The target is NAD-dependent protein deacetylase 2: MTGKPLVAILSGAGVSTDSGIPDYRGPNGLWRRDPEAEKLVTYEYYMGDPEIRRRSWLMRRDSAALHAEPNAAHRAVADLERRGVPVRVLTQNVDGLHQLAGVSARKVLELHGTARDCVCTGCGARGPMADVLARIEAGEDDPPCLDCGGVLKTATVMFGERLDPVVLGEAAAISKACQVFVAVGTSLQVEPAAGLARVAVEHGARLVVVNAEPTPYDELADEVIREPIGSALPALLRGLG

The starting design is a 67-residue minibinder: MDEAILATKLAEYAMFLLEKKGMSDEEVKKYFKENGVEIQFLPGYSYRFEPESKEAAEKLVEKGKKL

A model of the two together, with the target as the first chain:
């Protein structure tokens, strides 16, 4: 037991914009603004049409997110862990930048999965995205699972898929247990993820909101910070522990 | 009722309609809109709600309690 407070960090797309990753998945995200692109990440269309899969793989290959680097906000979370503060990250992001910044993988719950892995929808075989992208670069249009021949997809949650109830249950348990809950780079408008902040407040946690825009949780929060995340989050987290 | 609480209860009601009543995505959207609440589906069957008023959201939540 460290005697230090458990800090839960709910992170959204705003944490990664300084790394060059736009908001794709949110209510005002790029996929909602482009119906043709949205099809490429809609489970029913993806599973039903090899041409949709081909286009989806090309979109992933061309994504700027593949080469994105952690920013000051990601590093601040890693520094918090390194200082010995018990930290758990609950992220709506799929970019893996918390882990790349040095946060222990076991401390990060990826609510929407990860773009750094691929999974076979037939047998569950899982492997690095880089391996499948290499097959795309070598000329495969719709690479099948090497184990069973099934359809491969990125290990992310698509339109028409449900969030993993085991991951959500663990996130809820962390929310109930934490003493400090930091919601950063998220509008807190999207359920069920926003409800994690509510659970934390109901169980006595101090709520801090770090977001450029107002949120529904501002009046419940003990502190609301509108300053840029790249400076605000490091400053906030240095004060913890 | 707080805005955050209303959003949670609207999400529970939407999930009930989809899972227990077998309504389609389009049917739930139409039903919510007829009751003054826009619903937006996001990856993972996550939801954002835009009520035309707090009262509309409260009324719709009350309808969900009766089921």
């Amino acid at each position: 037991m460290t005697g230090k407070p458990l800090v839960a960090i709910l992170s959204g797309a705003g944490v990664s914009t300084d790394s060059g990753i736009p908001d794709y998945r949110g209510p005002n995200g790029l996929w909602r603004r482009d119906p043709e692109a949205e099809k490429l990440v809609t489970y029913e269309y993806y599973m039903g049409d090899p041409e949709i899969r081909r286009r989806s793989w090309l979109m992933r290959r061309d994504s700027a997110a593949l080469h994105a680097e952690p920013n000051a906000a990601h590093r601040a979370v890693a520094d918090l862990e390194r200082r010995g503060v018990p930290v758990r990250v609950l992220t709506q992001n799929v970019d893996g930048l918390h882990q790349l910044a040095g946060v222990s993988a076991r401390k990060v719950l990826e609510l929407h999965g990860t773009a750094r892995d691929c999974v076979c929808t037939g047998c569950g075989a899982r492997g690095p995205m880089a391996d499948v992208l290499a097959r795309i670069e070598a000329g495969e249009d719709d690479p099948p699972c090497l184990d069973c021949g099934g359809v491969l997809k990125t290990a992310t949650v698509m339109f028409g898929e449900r969030l993993d109830p085991v991951v959500l249950g663990e996130a809820a348990a962390i929310s109930k247990a934490c003493q400090v809950f930091v919601a950063v780079g998220t509008s807190l408008q999207v359920e069920p993820a926003a409800g994690l902040a509510r659970v934390a407040v109901e169980h006595g946690a101090r709520l801090v909101v770090v977001n450029a825009e107002p949120t529904p949780y501002d009046e419940l929060a003990d502190e609301v910070i509108r300053e840029p995340i790249g400076s605000a989050l490091p400053a906030l987290l240095r004060g913890l522990g | 009722m707080d805005e955050a609480i209303l959003a949670t209860k609207l999400a529970e009601y939407a999930m009930f309609l989809l899972e227990k009543k077998g309504m389609s995505d389009e049917e739930v959207k139409k039903y919510f809109k007829e009751n003054g609440v826009e619903i937006q589906f996001l990856p993972g069957y996550s939801y954002r709600f835009e009520p035309e008023s707090k009262e509309a959201a409260e009324k719709l939540v009350e309808k969900g309690k009766k089921l």

The site is mostly loops, notably target residues Arg25 to Pro27, Val157 to Leu163, Gln189 to Glu191, and Pro216 and Tyr217, with helices supplying Arg32 and Arg198, among others. The binder meets it with its first helix and with two strands joined by a tight turn. All structures and outcomes here are a model's predictions about the interface, not measurements. Each round is compared with the reference, the best design so far.

Round 1. What does S46H do? Ser46, on the binder's second strand, only grazes the target's His112, Leu163, Val190, Glu191 and Pro192.

Result: Computed binding goes down sharply, and the model cannot place the variant reliably. With so many neighbours close by, there is probably too little room for a histidine ring.

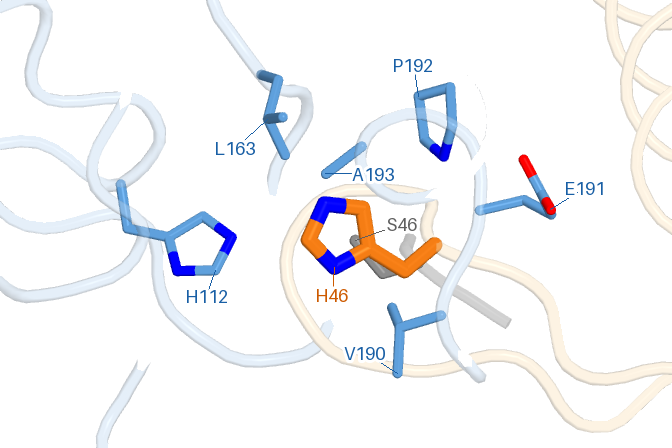
S46H, with the old side chain in gray, the new one in orange, and target residues including His112, Leu163 and Val190 in blue. Only one of the repeated predictions is pictured each time, with dashes for its possible hydrogen bonds; a bond that most other predictions lack is treated as absent in the text.

Round 2. How do A4L, E19Y and Q40F fare together? On the binder's first helix, Ala4 rests against target Tyr217 and Glu19 forms a salt bridge with target Arg162. On the first strand, Gln40 touches target Pro27 and hydrogen-bonds to its backbone.

Result: A large drop in computed binding follows, with no dependable bound structure. Losing the charge pair and hydrogen bond could explain it, as could the added bulk, but no single mutation can be blamed.

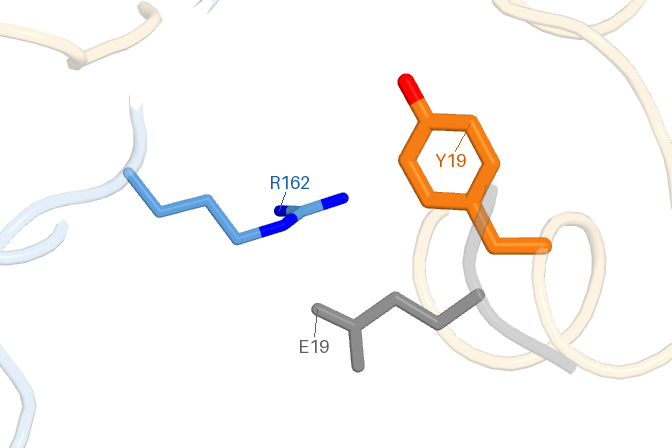
E19Y beside target Arg162.

Round 3. What happens with P43D? Pro43 ends the binder's first strand, nestled against the target's Arg25, Met158 and Phe159.

Result: Computed binding falls steeply, and the binder's position becomes uncertain. Although Arg25 offers a positive charge, aspartate is likely a poor match for the two hydrophobic residues, and it gives up proline's rigidity at the entrance to the turn.

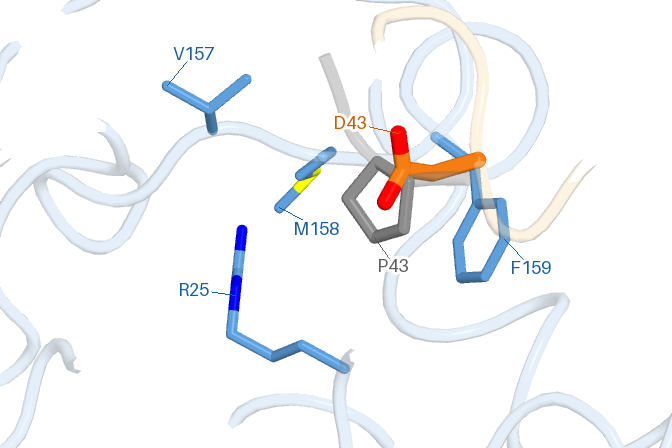
P43D with target Arg25, Met158 and Phe159.

Round 4. What is the effect of L42I? Leu42, on the binder's first strand, sits against the target's Pro27, Arg32 and Val190.

Result: Computed binding goes far down, leaving no trustworthy contacts to inspect. The two side chains are the same size, so shape is the likely cause: isoleucine branches next to the backbone and may fit this spot poorly.

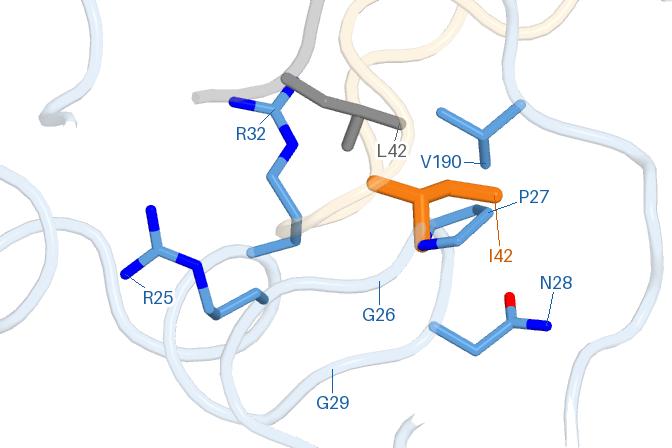
L42I among target Pro27, Arg32 and Val190.

Round 5. How does Y45L compare? Tyr45 opens the binder's second strand, lying against target Gly160 and Arg162 while its backbone hydrogen-bonds to that of target Glu161.

Result: Computed binding goes down, and the model is unsure how the variant sits. Leucine has the same backbone groups, which suggests that the loss comes from the side chain, perhaps the flat ring lying along Arg162.

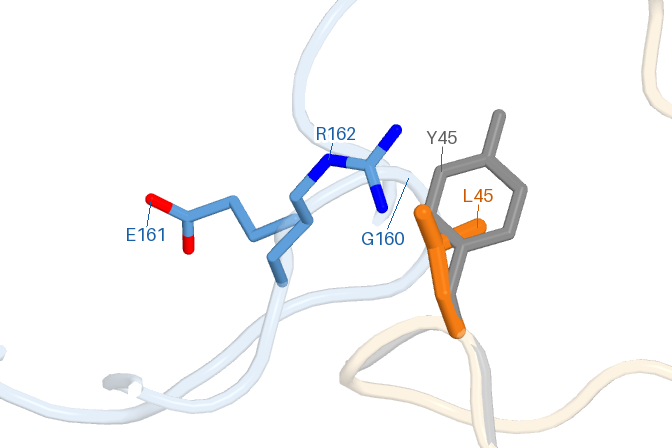
Y45L with target Gly160, Glu161 and Arg162.

Round 6. What comes of combining P43V, G44Y and S46H? Binder Gly44 forms the turn, making backbone hydrogen bonds with the target's Met158, Glu161 and Leu163. Binder Pro43 contacts target Arg25, Met158 and Phe159, and binder Ser46 brushes the patch around target Val190.

Result: The combination takes computed binding a long way down, with no clear docking arrangement. S46H causes a large drop alone, so this round cannot tell us what the other two mutations do.

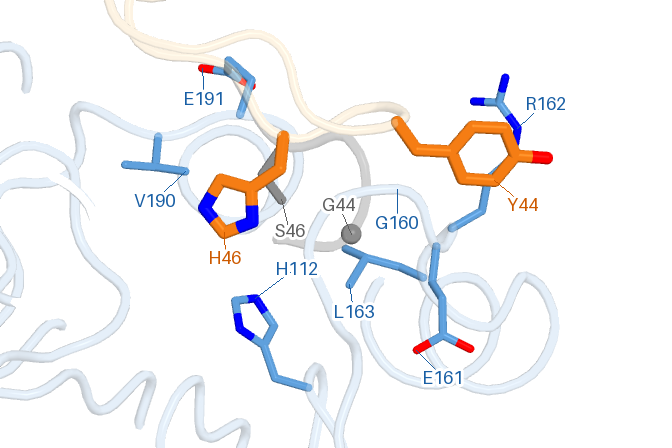
G44Y and S46H near target His112, Glu161, Leu163 and Val190.

Round 7. What about Y45I? The reference still has Tyr45, against target Gly160 and Arg162 and paired through its backbone with target Glu161.

Result: Computed binding declines, and the placement is again doubtful. Isoleucine generally suits strands, yet like leucine it falls short here. The position seems to prefer tyrosine's ring, its hydroxyl, or both.

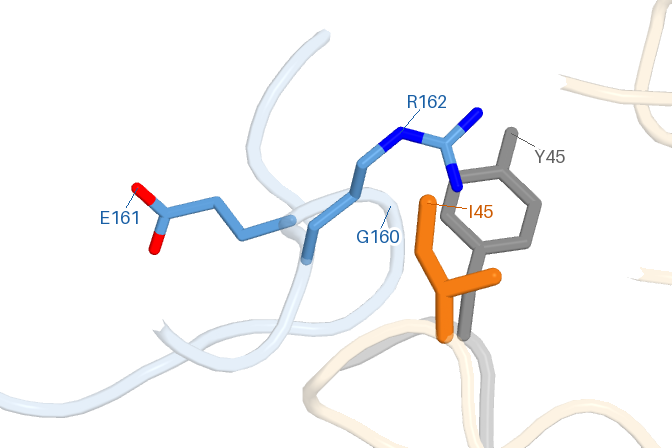
Y45I alongside target Gly160, Glu161 and Arg162.

Round 8. What do E3I, Q40A and G44T do as a set? Glu3, on the binder's first helix, touches target Pro216. Binder Gln40 hydrogen-bonds to target Pro27, and binder Gly44 to the backbone of target Met158, Glu161 and Leu163.

Result: Computed binding drops heavily, and no reliable complex emerges. Threonine is a plausible culprit, since tight turns often need backbone angles that suit glycine, but the other mutations may contribute.

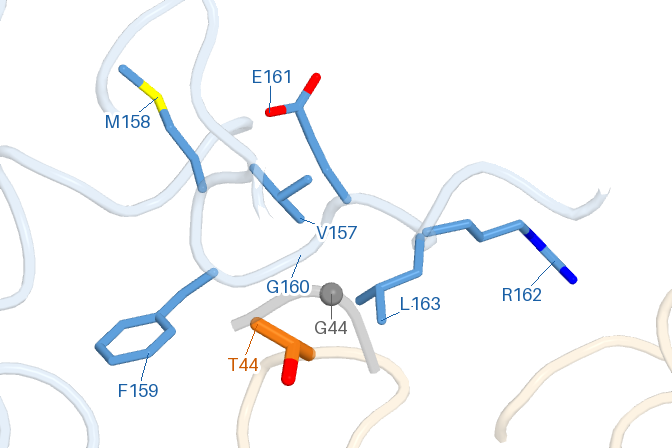
G44T with the target loop from Val157 to Leu163.

Round 9. Where does L42F lead? It puts an aromatic ring where binder Leu42 meets the target's Pro27, Arg32 and Val190.

Result: Computed binding holds about level, and the starting design remains the reference. Phe42 keeps leucine's partners and adds target Gly26, while binder Gln40 loses its hydrogen bond and packing with Pro27. The gain and loss may cancel.

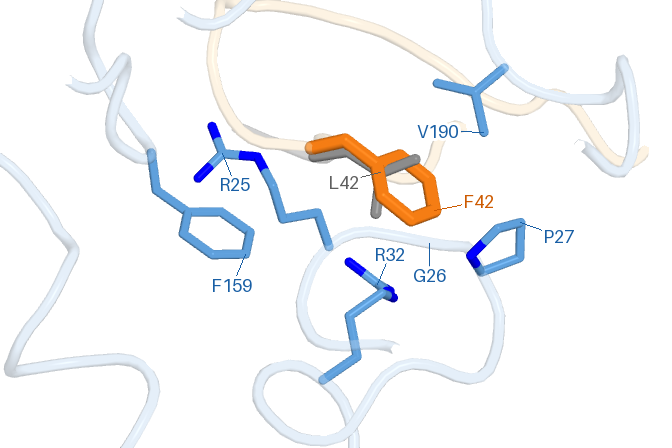
L42F with target Gly26, Pro27, Arg32 and Val190.

Round 10. What does I5L change? Ile5, on the binder's first helix, makes only glancing contact with target Arg198.

Result: Computed binding goes up, and this variant becomes the reference. Leu5 now settles against Arg198. Its branch lies farther from the backbone, which probably helps it meet arginine's long side chain, and leucine also tends to favor helices.

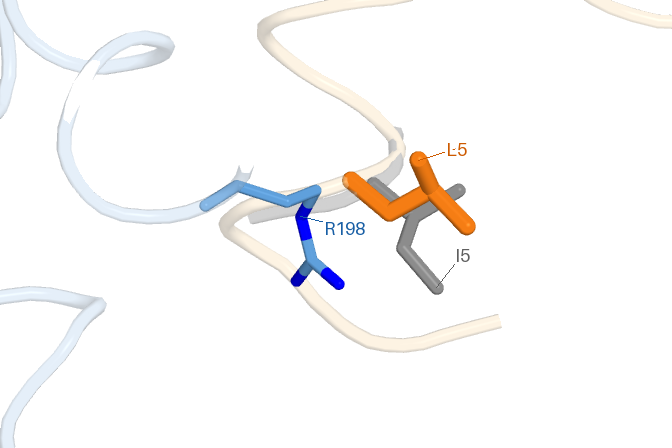
I5L beside target Arg198.

Round 11. How does L42W fare? Binder Leu42, against target Pro27, Arg32 and Val190, gives way to a double ring.

Result: Computed binding plunges, and the model finds no convincing placement. Since phenylalanine is tolerated, tryptophan probably exceeds the available space. Taken with isoleucine, this suggests limits on both size and shape.

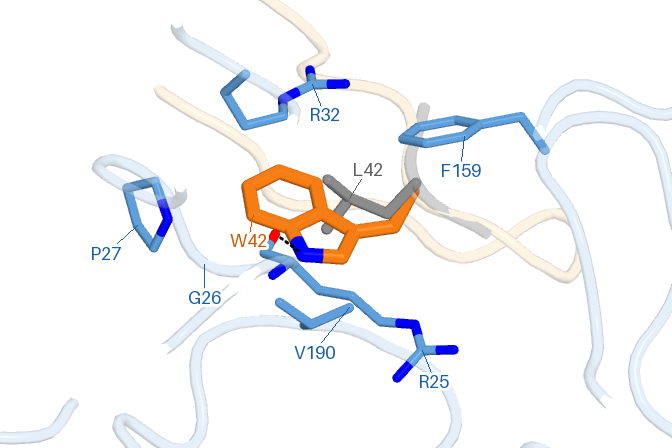
L42W among target Pro27, Arg32, Phe159 and Val190.

Round 12. What follows from L5D, F41Q and S46V together? Binder Leu5 leans on target Arg198. Phe41, on the first strand, skims target Arg32 and Phe159, while binder Ser46 lightly touches target His112, Val190 and their neighbours.

Result: Computed binding ends up far below the reference, with the bound geometry unresolved. Aspartate may sacrifice leucine's packing, glutamine may unsettle the binder's fold, and valine may crowd its surroundings. These effects cannot be separated here.

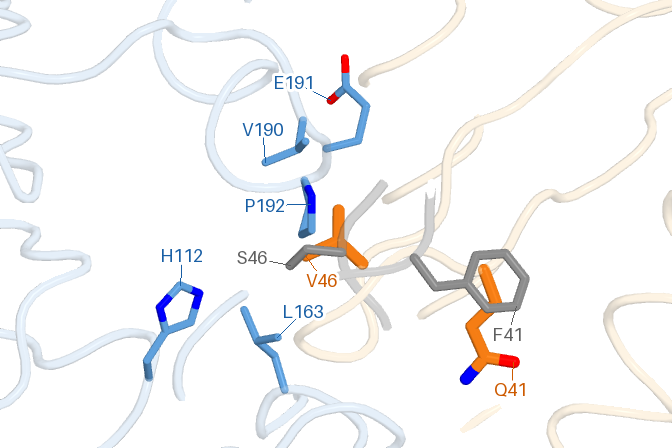
S46V and F41Q, shown with target His112, Leu163, Val190, Glu191 and Pro192.

Round 13. What is the effect of T8Y? Thr8, on the binder's first helix, is just within reach of the target's Glu191, Gly195 and Tyr217.

Result: This mutation sends computed binding down. Tyr8 presses against target Gly195 and Arg198, but binder Ala7 loses its contact with target Glu191. The large ring may prop the helix away from the surface, costing more than it adds.

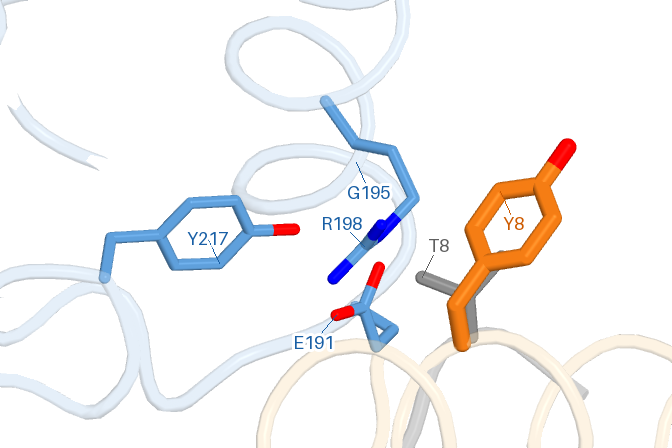
T8Y with target Glu191, Gly195, Arg198 and Tyr217.

Round 14. What happens with G44E? Binder Gly44, whose backbone pairs with target Met158, Glu161 and Leu163, is now mutated alone.

Result: The fall in computed binding is large, and the variant has no well-defined position. A side chain here probably strains the turn or collides with the target loop, consistent with the combinations containing G44Y and G44T.

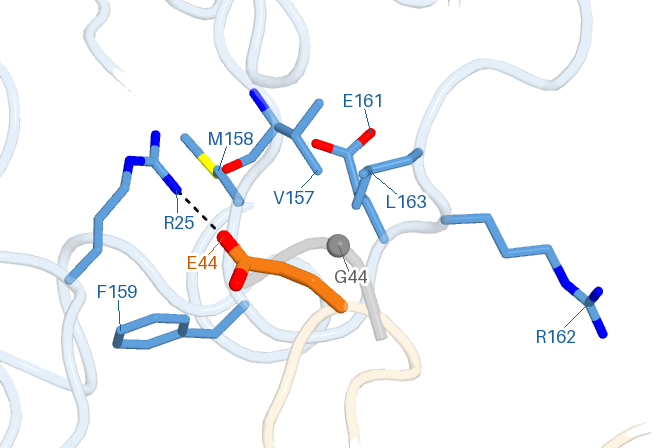
G44E near target Met158, Glu161 and Leu163.

Round 15. What does Y47F do? Tyr47, on the binder's second strand, shares a backbone hydrogen bond with target Glu191, and the mutation removes only its hydroxyl.

Result: Computed binding goes up sharply, so Y47F joins I5L in the reference. Phe47 keeps the backbone bond, and binder Gln40 gains contact with target Arg32. These small contact changes do not explain so large a gain.

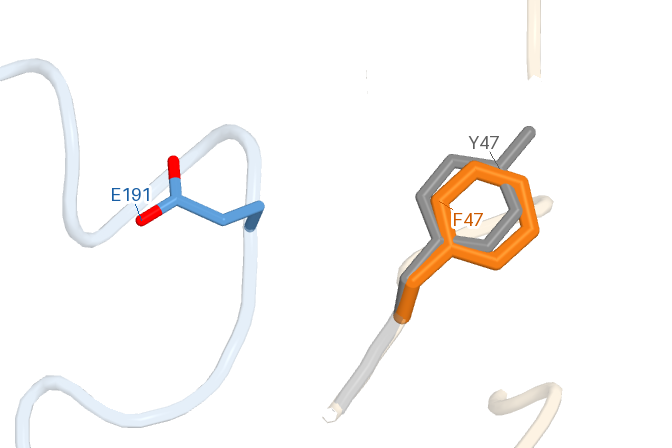
Y47F beside target Glu191.

Round 16. How do D2S, A4P and Y13L fare together? Asp2, just before the binder's first helix, forms a salt bridge with target Arg198. Within that helix, Ala4 now touches target Pro216 and Tyr217, while Tyr13 has no consistent target partner.

Result: Computed binding rises, and all three mutations enter the reference. Pro4 lies against target Tyr217 and Leu220, whereas neither Ser2 nor Leu13 holds a lasting target contact. The salt bridge is gone, but binder Thr8 now touches Arg198 and hydrogen-bonds to it. Proline is often tolerated in a helix's first turn and may suit this hydrophobic patch, though the credit belongs to the set.

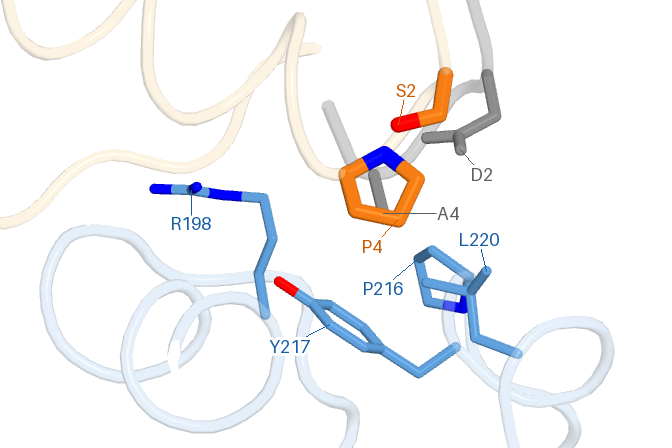
A4P and D2S with target Arg198, Pro216, Tyr217 and Leu220.

The best design of the series carries D2S, A4P, I5L, Y13L and Y47F, with a confidently modelled interface and computed binding far above the start: MSEPLLATKLAELAMFLLEKKGMSDEEVKKYFKENGVEIQFLPGYSFRFEPESKEAAEKLVEKGKKL

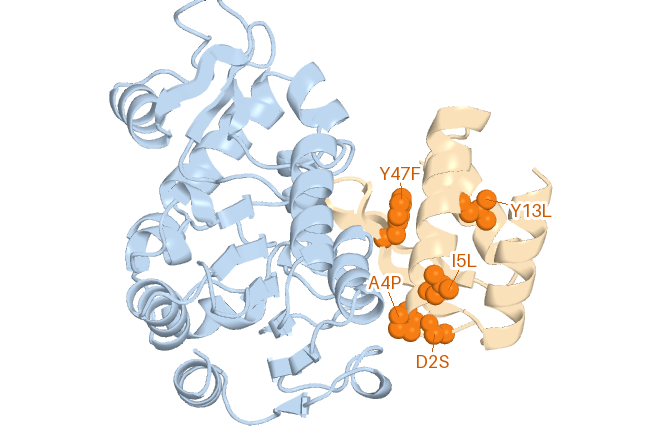
The whole final complex, with the target in pale blue, the binder in pale orange, and side chains that differ from the start as orange spheres.

So what does this target want? The predictions favor a tight turn whose backbone, at binder Gly44 and Tyr45, pairs with the target loop from Met158 to Leu163. Around that glycine, they favor leucine or phenylalanine at binder position 42, proline at 43, tyrosine at 45 and a small serine at 46. At 47, whose backbone pairs with target Glu191, they prefer phenylalanine to tyrosine.

On the binder's first helix, they favor Leu5 against target Arg198 and a compact Thr8, with Pro4 favored as part of a set. The best design also keeps binder Glu19 paired with target Arg162 and binder Gln40 bonded to target Pro27, although neither is tested alone. The predictions argue against isoleucine or tryptophan at binder position 42, aspartate at 43, replacing glycine at 44, aliphatic substitutes at 45, and bulky rings at 8 or 46.